Designing a minibinder for a thioesterase-like protein

The target is a fluoroacetyl-CoA-specific thioesterase-like domain-containing protein, or possibly one domain of it: MVAIGQTGEASITVTHADTASAVALSSQDSFPAVLATARMIALMEVAAARVLTPMLKEGELSVGVVVNIKHSAATPVGGTAKAVATYLGTEGKLHRFRVEAFDDAGPIGEGDHARAIIATDRLLSGAARRKGP

The starting binder has 89 residues: GKKETFFEKAERRLQKIVKEVAKESGLSEEQAQLVVYFLLSGYPTEKFTELLIKMQKITEKQFEKAKKVFKKKAKFKTRSDLYRKVAKQ

A model of the two together, with the target as the first chain:
């Protein structure tokens, strides 16, 4: 059983692959070479998932359902980014978190995140049925 | 190693406050840590507060005392405030 107030953490050292510039899908997309918002969100998701790990049954994983995040500061390549997820409890079947991120200079983002615990085989089967010709 | 990161400095400062909250509120250190970290989230809604109290088997009086002690002893209200202060050091 995971307790309300319990935290999970995850950190990275920002590489070029973690930057917004690496998100470009073609040469015509142009984004700055600082930590991508999507990568900060991924770090927050890892932090939250780590909180839920002790309550997972065999064959279960958590998946993100709600992401409501603000990214307020740019972290350079080589900087350290750390996410903290604080467990707030359940709302229906959803496990809710406050998520926050920081770099060496202070806060860089914050928001609310919800995850569901799912049976992995069931999820993958459902995903396979969505595949078209 | 030998060099404490600013994240580690922030956590050490929190743990000192957790111990003070536990002592003055009649909570275990484990309970006090959960309460302090919950308050630091900046999102302690009435619903989540009720769940915390129920699941940790603490009283509303203990929770309110812990909240008051935290506000008095901490020179910051949120994790963001703490990290800003530690980052400037």

The site lies across the target's strands and adjoining loops, where nonpolar residues such as Ile4, Leu88 and Phe102 sit among charged ones such as Lys82, Arg98 and Glu100. All structures and binding outcomes here are computed, and none has been measured. Each mutant is made from, and compared with, the best design so far, called the parent sequence.

Q: What happens on changing the binder's phenylalanine 6 to histidine, in helix 1, and tyrosine 43 to tryptophan, in a loop?

A: The mutant ranks about the same, so the parent sequence stays. Neither design can be placed reliably on the target, leaving no contacts to compare.

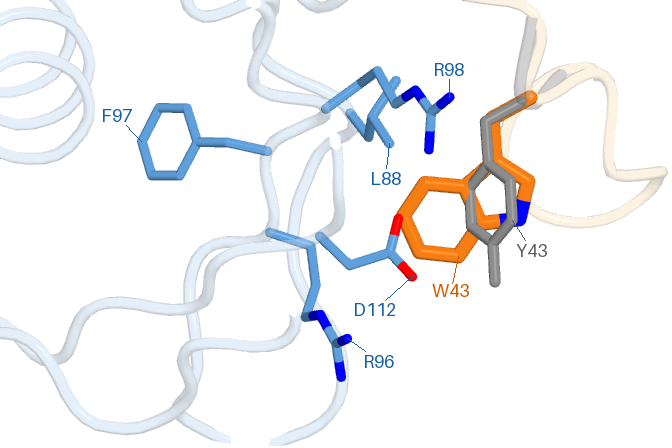
Tyrosine 43 to tryptophan near target Leu88, Arg96 and Arg98, with the old side chain gray, the new one orange and target residues blue. The close-ups each come from a single predicted structure, whose polar contacts are dashed; the text counts only contacts that most of the models share.

Q: What about serine 41 to glutamate, in helix 2, with serine 80 to leucine, in helix 5?

A: This is a predicted loss, and the pair is dropped. The binding position remains uncertain, so contacts cannot explain it.

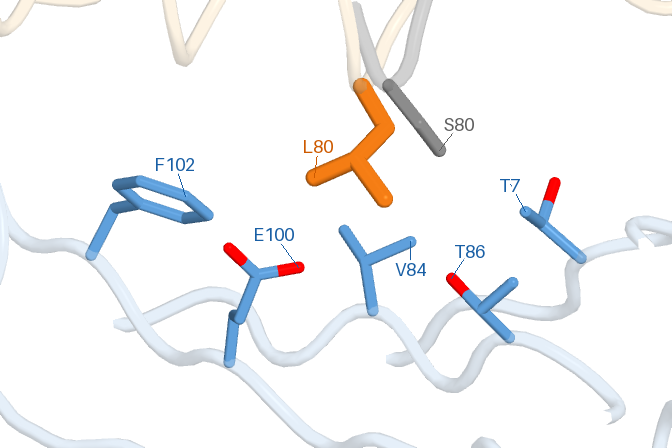
Serine 80 to leucine near target Val84, Glu100 and Phe102, with the old binder laid onto the new pose.

Q: How does serine 41 to threonine fare?

A: Predicted affinity increases, and this becomes the parent sequence. The binder now has a well-defined pose, with its Thr41 against target Thr86 and Arg98. Threonine keeps serine's hydroxyl and adds a methyl group, which may improve the fit against these strands.

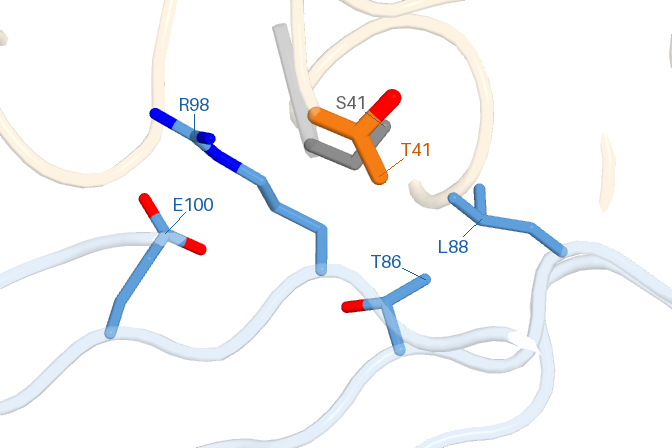
Serine 41 to threonine near target Thr86, Leu88, Arg98 and Glu100.

Q: What follows from threonine 41 to aspartate, with leucine 52 to valine in helix 3?

A: The mutant scores far below the parent sequence and is discarded. Binder Thr41 had met target Thr86 and Arg98, and binder Leu52 had met target Ile4, but the pose is now uncertain. Both acidic replacements at 41 accompany losses, perhaps because target Glu100 is nearby, though neither is tested alone.

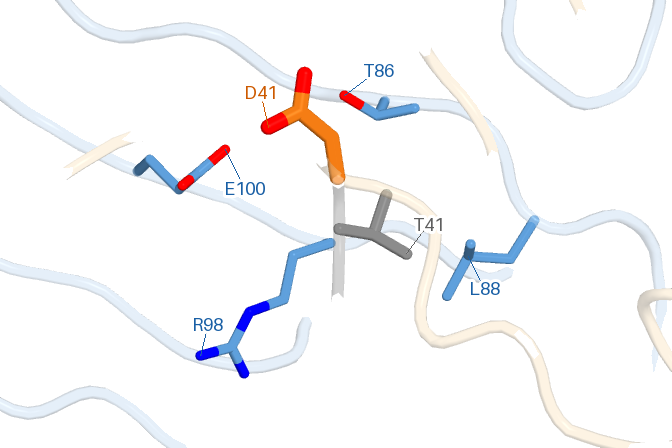
Threonine 41 to aspartate, overlaid on the earlier pose near target Thr86, Arg98 and Glu100.

Q: And glutamine 56 to leucine, in helix 3, with serine 80 to arginine?

A: The result is a predicted gain, and both are kept. Binder Arg80 rests against target Pro107, as serine did, and adds a salt bridge to target Glu110. Position 56 gives up a faint contact with target Ala3. Elsewhere, binder Lys47 pairs with target Glu91 and binder Met55 meets target Ala3 and Ile4, while binder Phe48 and Leu51 leave target Glu91 and Ile4, respectively. The new charge pairs plausibly help, but neither substitution is isolated.

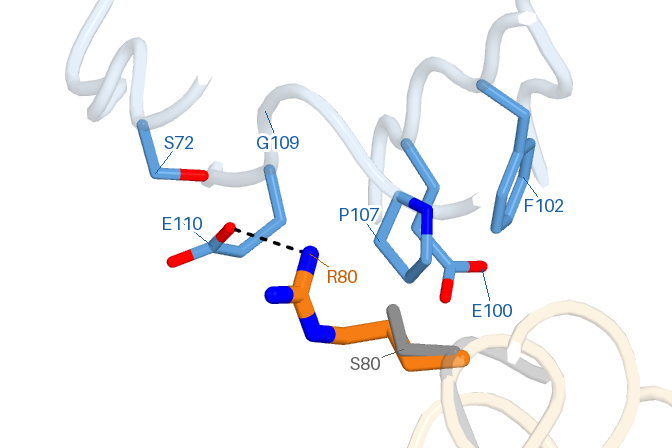
Serine 80 to arginine near target Pro107 and Glu110.

Q: What do phenylalanine 7 to aspartate, in helix 1, and alanine 87 to histidine, in helix 5, do?

A: Predicted affinity decreases, so neither is kept. Binder Asp7 forms a salt bridge with target Lys82 but loses the old ring's contact with target Phe102. Binder His87 gains a hydrogen bond to the target's Asp104 backbone, and binder Tyr83 one to target Lys82. These exposed polar bonds compete with water and may not repay the lost aromatic packing.

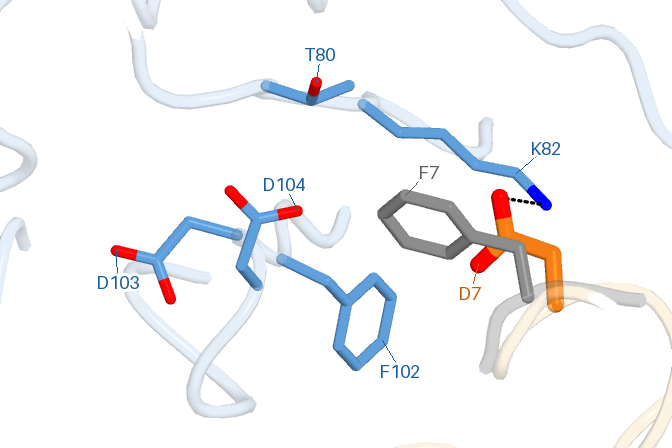
Phenylalanine 7 to aspartate near target Lys82 and Phe102.

Q: How about phenylalanine 38 to histidine, in helix 2, with tyrosine 83 to arginine, in helix 5?

A: The mutant ranks far worse and is set aside. In the parent sequence, Phe38 covers target Ile4 and Leu88, and Tyr83 lies against target Phe102. The mutant has no dependable pose, possibly because more polar side chains suit these greasy patches poorly.

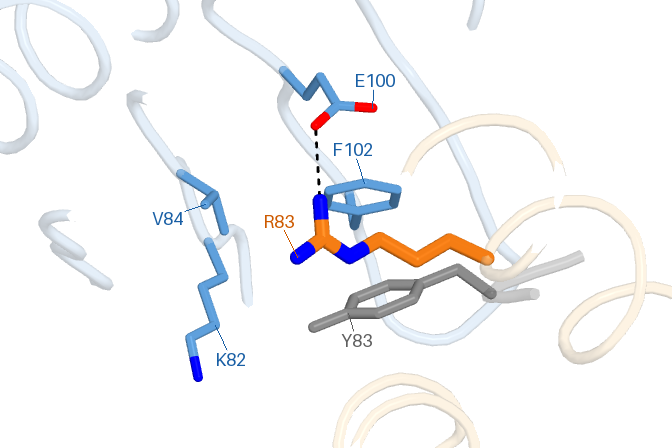
Tyrosine 83 to arginine near target Lys82, Val84 and Phe102.

Q: What if tyrosine 83 to arginine comes with leucine 34 to aspartate, in helix 2?

A: A large predicted loss follows, and the parent sequence stands. Binder Leu34 had touched target Ala3, Gly5 and Gln6, and the pose again becomes uncertain. Arg83 is a suspect in both mutants, but each companion substitution could also do harm.

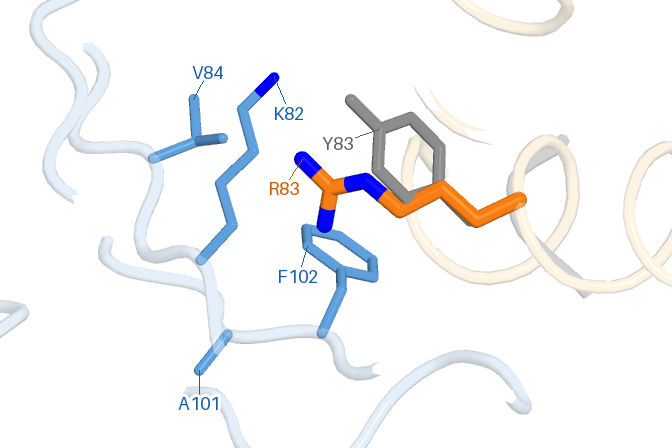
Tyrosine 83 to arginine, overlaid on the earlier pose near target Lys82, Val84 and Phe102.

Q: What comes of phenylalanine 7 to methionine, with arginine 79 to leucine in helix 5?

A: This scores below the parent sequence and is dropped. Binder Leu79 still touches target Val84, Glu100 and Phe102 but cannot form arginine's salt bridge to Glu100, a likely cost. Binder Met7 keeps target Lys82 and Phe102 and adds Asp103. Binder Thr41 also reaches target Leu88, while binder Ala87 leaves target Ala105.

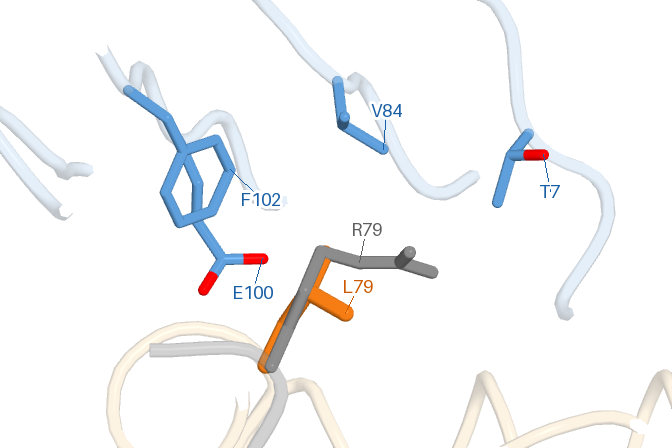
Arginine 79 to leucine near target Val84, Glu100 and Phe102.

Q: How does phenylalanine 38 to aspartate fare with phenylalanine 48 to tyrosine, in helix 3?

A: Predicted affinity decreases sharply, and both are discarded. The original rings shared target Leu88, with binder Phe38 also on target Ile4 and binder Phe48 on target Arg96. No reliable pose remains. A charge facing that nonpolar patch seems costly, though the added hydroxyl may matter too.

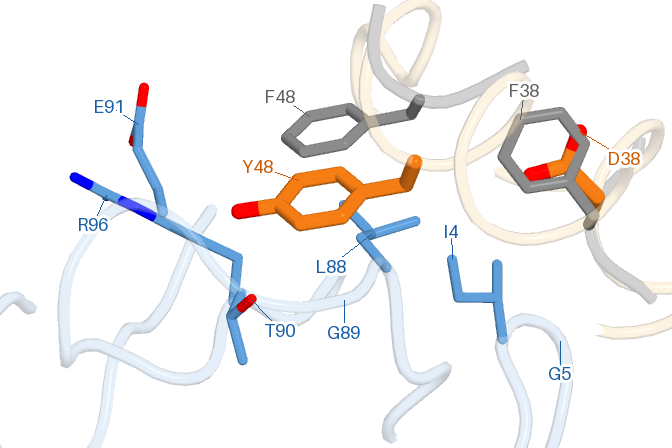
Phenylalanine 48 to tyrosine and phenylalanine 38 to aspartate, overlaid on the earlier pose near target Ile4, Leu88 and Arg96.

Q: What about phenylalanine 6 to isoleucine and arginine 13 to isoleucine, both in helix 1?

A: The mutant ranks better and becomes the parent sequence. Binder Ile6 retains target Asp104 but not Asp103, and position 13 has no lasting contact in either form. Binder Tyr83 gains target Pro107, while binder Tyr43 leaves target Arg98. These shifts do not clearly explain the gain.

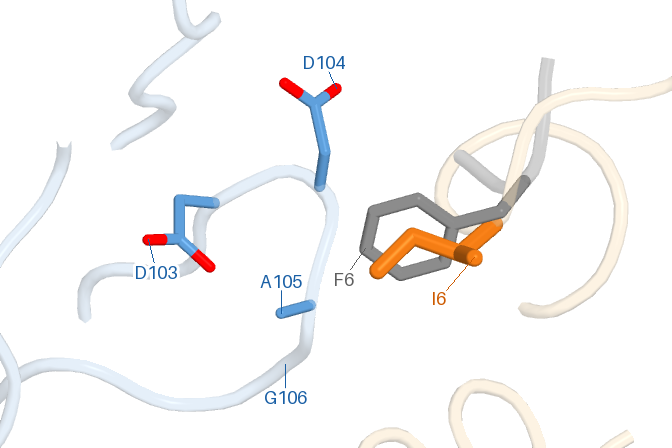
Phenylalanine 6 to isoleucine near target Asp103 and Asp104.

Q: And glutamate 4 to leucine, in a loop, with tyrosine 37 to asparagine, in helix 2?

A: Predicted affinity increases, and both carry forward. Binder Tyr37 leaned on target Thr7. Asparagine keeps that contact and also fits against target Gly5, hydrogen bonding to its backbone. A small amide may suit the accessible backbone of glycine. Binder position 4 stays off the interface, though an indirect contribution is possible.

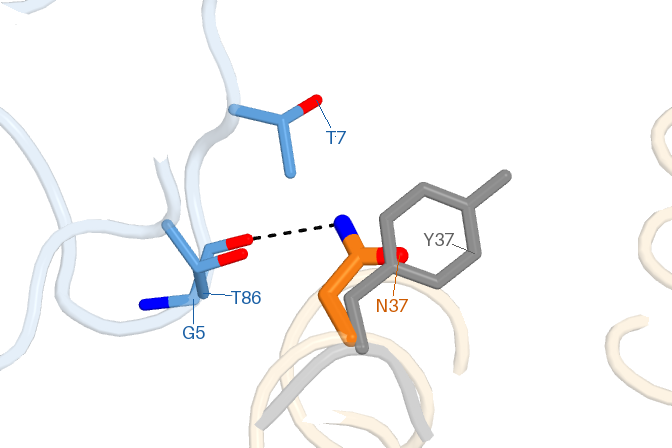
Tyrosine 37 to asparagine near target Gly5 and Thr7.

Q: What happens with isoleucine 6 to leucine and tyrosine 83 to tryptophan?

A: The pair brings a predicted loss and is not kept. Binder Leu6 still meets target Asp104. Binder Trp83 retains target Phe102 and Pro107, adding Gly106 and a hydrogen bond to the Asp103 backbone. However, binder Phe7 loses target Thr80, Phe102 and Asp103, suggesting that the larger ring displaces a useful neighbor.

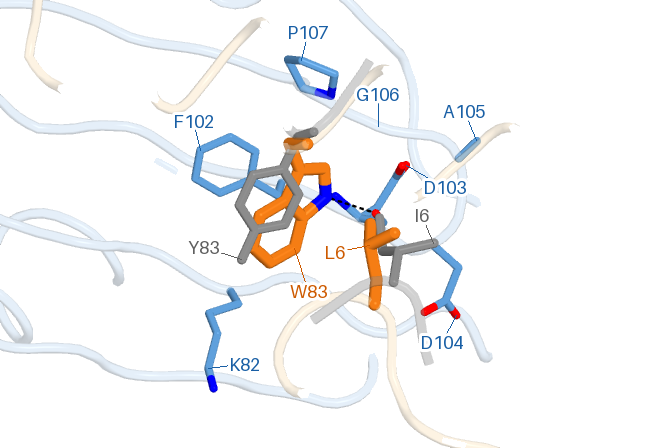
Tyrosine 83 to tryptophan and isoleucine 6 to leucine near target Phe102, Asp103, Asp104 and Pro107.

Q: What about tyrosine 43 to leucine, together with leucine 14 to glutamate in helix 1 and lysine 65 to threonine in helix 4?

A: This scores above the parent sequence and replaces it. Binder position 43 trades target Asp112 for Leu88 and Arg98, whose hydrocarbon portions plausibly suit leucine. Positions 14 and 65 make no persistent target contact but could act indirectly. Binder Arg80 adds packing against target Glu110, while binder Leu34 leaves target Ala3 and binder Glu11 comes near the like-charged target Glu9.

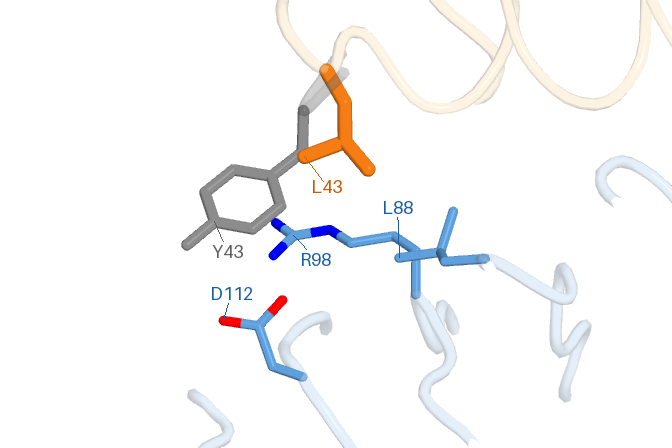
Tyrosine 43 to leucine near target Leu88, Arg98 and Asp112.

Q: How do phenylalanine 7 to leucine and phenylalanine 38 to methionine fare?

A: The mutant ranks worse, so both rings stay. Binder Leu7 keeps target Lys82 but loses Thr80, Phe102 and Asp103. Binder Met38 adds target Ile4 and Gly5, and binder Tyr83 hydrogen bonds to target Lys82, but binder Phe48 and Met55 leave target Leu88 and Ala3, respectively. The lost packing may outweigh the additions.

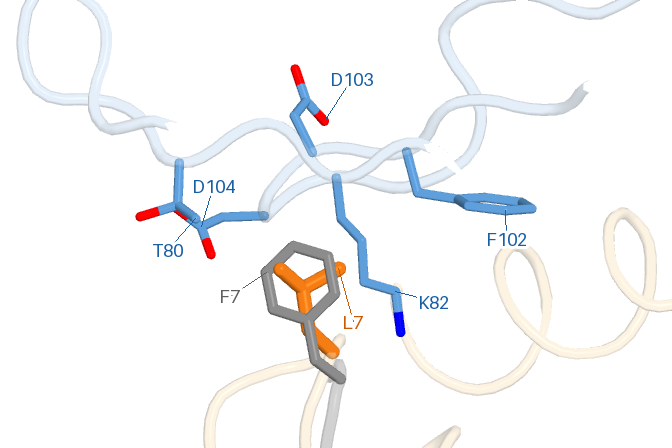
Phenylalanine 7 to leucine near target Thr80, Lys82, Phe102 and Asp103.

Q: What follows from arginine 80 to tyrosine with tyrosine 83 to valine?

A: The predicted loss is large, and neither is kept. Binder Tyr80 retains target Pro107 but loses Glu110, salt bridge included. Binder Val83 stays on target Phe102 and trades Pro107 for Gly106. Losing the charge pair and shrinking residue 83 may both hurt, even though binder Leu34 regains target Ala3 and binder Lys47 pairs with target Glu91.

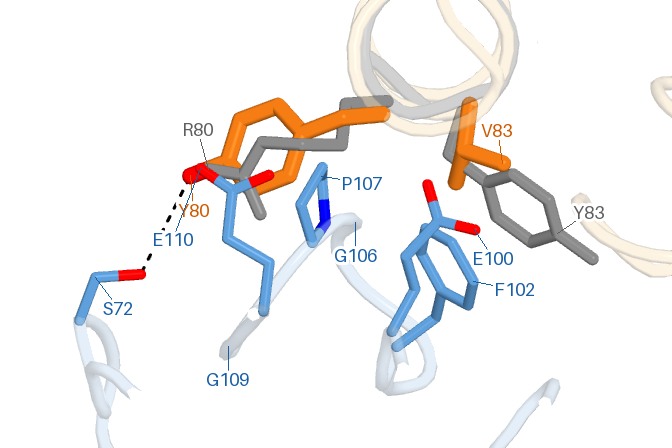
Arginine 80 to tyrosine and tyrosine 83 to valine near target Phe102, Pro107 and Glu110.

Q: What about leucine 40 to glutamate in helix 2, with leucine 51 to phenylalanine and methionine 55 to leucine in helix 3?

A: Predicted affinity decreases, and the parent sequence stays. Binder Phe51 only grazes target Ile4, where leucine sat snugly, and binder Leu55 keeps target Ile4 but loses Ala3. Binder Phe48 leaves target Leu88, while position 40 just brushes target Glu100 either way. Looser helix 3 packing may be responsible, even though binder Glu11 no longer sits close to target Glu9.

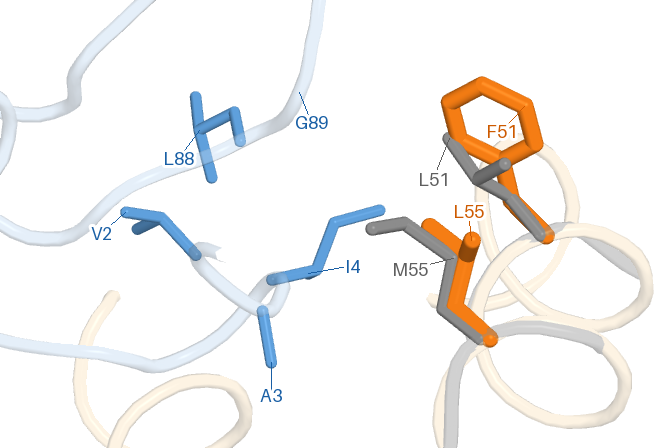
Methionine 55 to leucine and leucine 51 to phenylalanine near target Ala3, Ile4 and Leu88.

Q: Which design ranks best overall?

A: It is the mutant that introduces Glu14, Leu43 and Thr65 and inherits Leu4, Ile6, Ile13, Asn37, Thr41, Leu56 and Arg80. It ranks far better than the start, and its interface is predicted with confidence.

Its sequence is: GKKLTIFEKAERIEQKIVKEVAKESGLSEEQAQLVVNFLLTGLPTEKFTELLIKMLKITEKQFETAKKVFKKKAKFKTRRDLYRKVAKQ

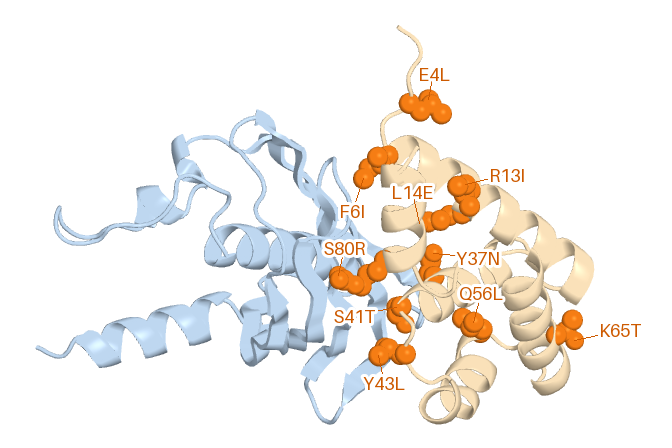
The whole final complex, with the target pale blue, the binder pale orange and side chains that differ from the start as orange spheres.

Q: What does this target want from a binder?

A: The predictions favor threonine at binder position 41, against target Thr86 and Arg98, the only gain traced to a single substitution. The other preferences are inferred from combined changes. Around target Ile4 and Leu88, they point to nonpolar binder side chains: Phe38, Leu43, Phe48, Leu51, Leu52 and Met55. Beside target Gly5, they favor the binder's Leu34 and the small amide of its Asn37.

At target Phe102, the predictions favor the rings of binder Phe7 and Tyr83, accompanied by binder Arg79 and Arg80 pairing with target Glu100 and Glu110. They disfavor acidic residues at binder positions 7, 34, 38 and 41, removal of either arginine, and arginine, valine or tryptophan at 83. They also caution against gaining a hydrogen bond or salt bridge at the expense of existing aromatic packing.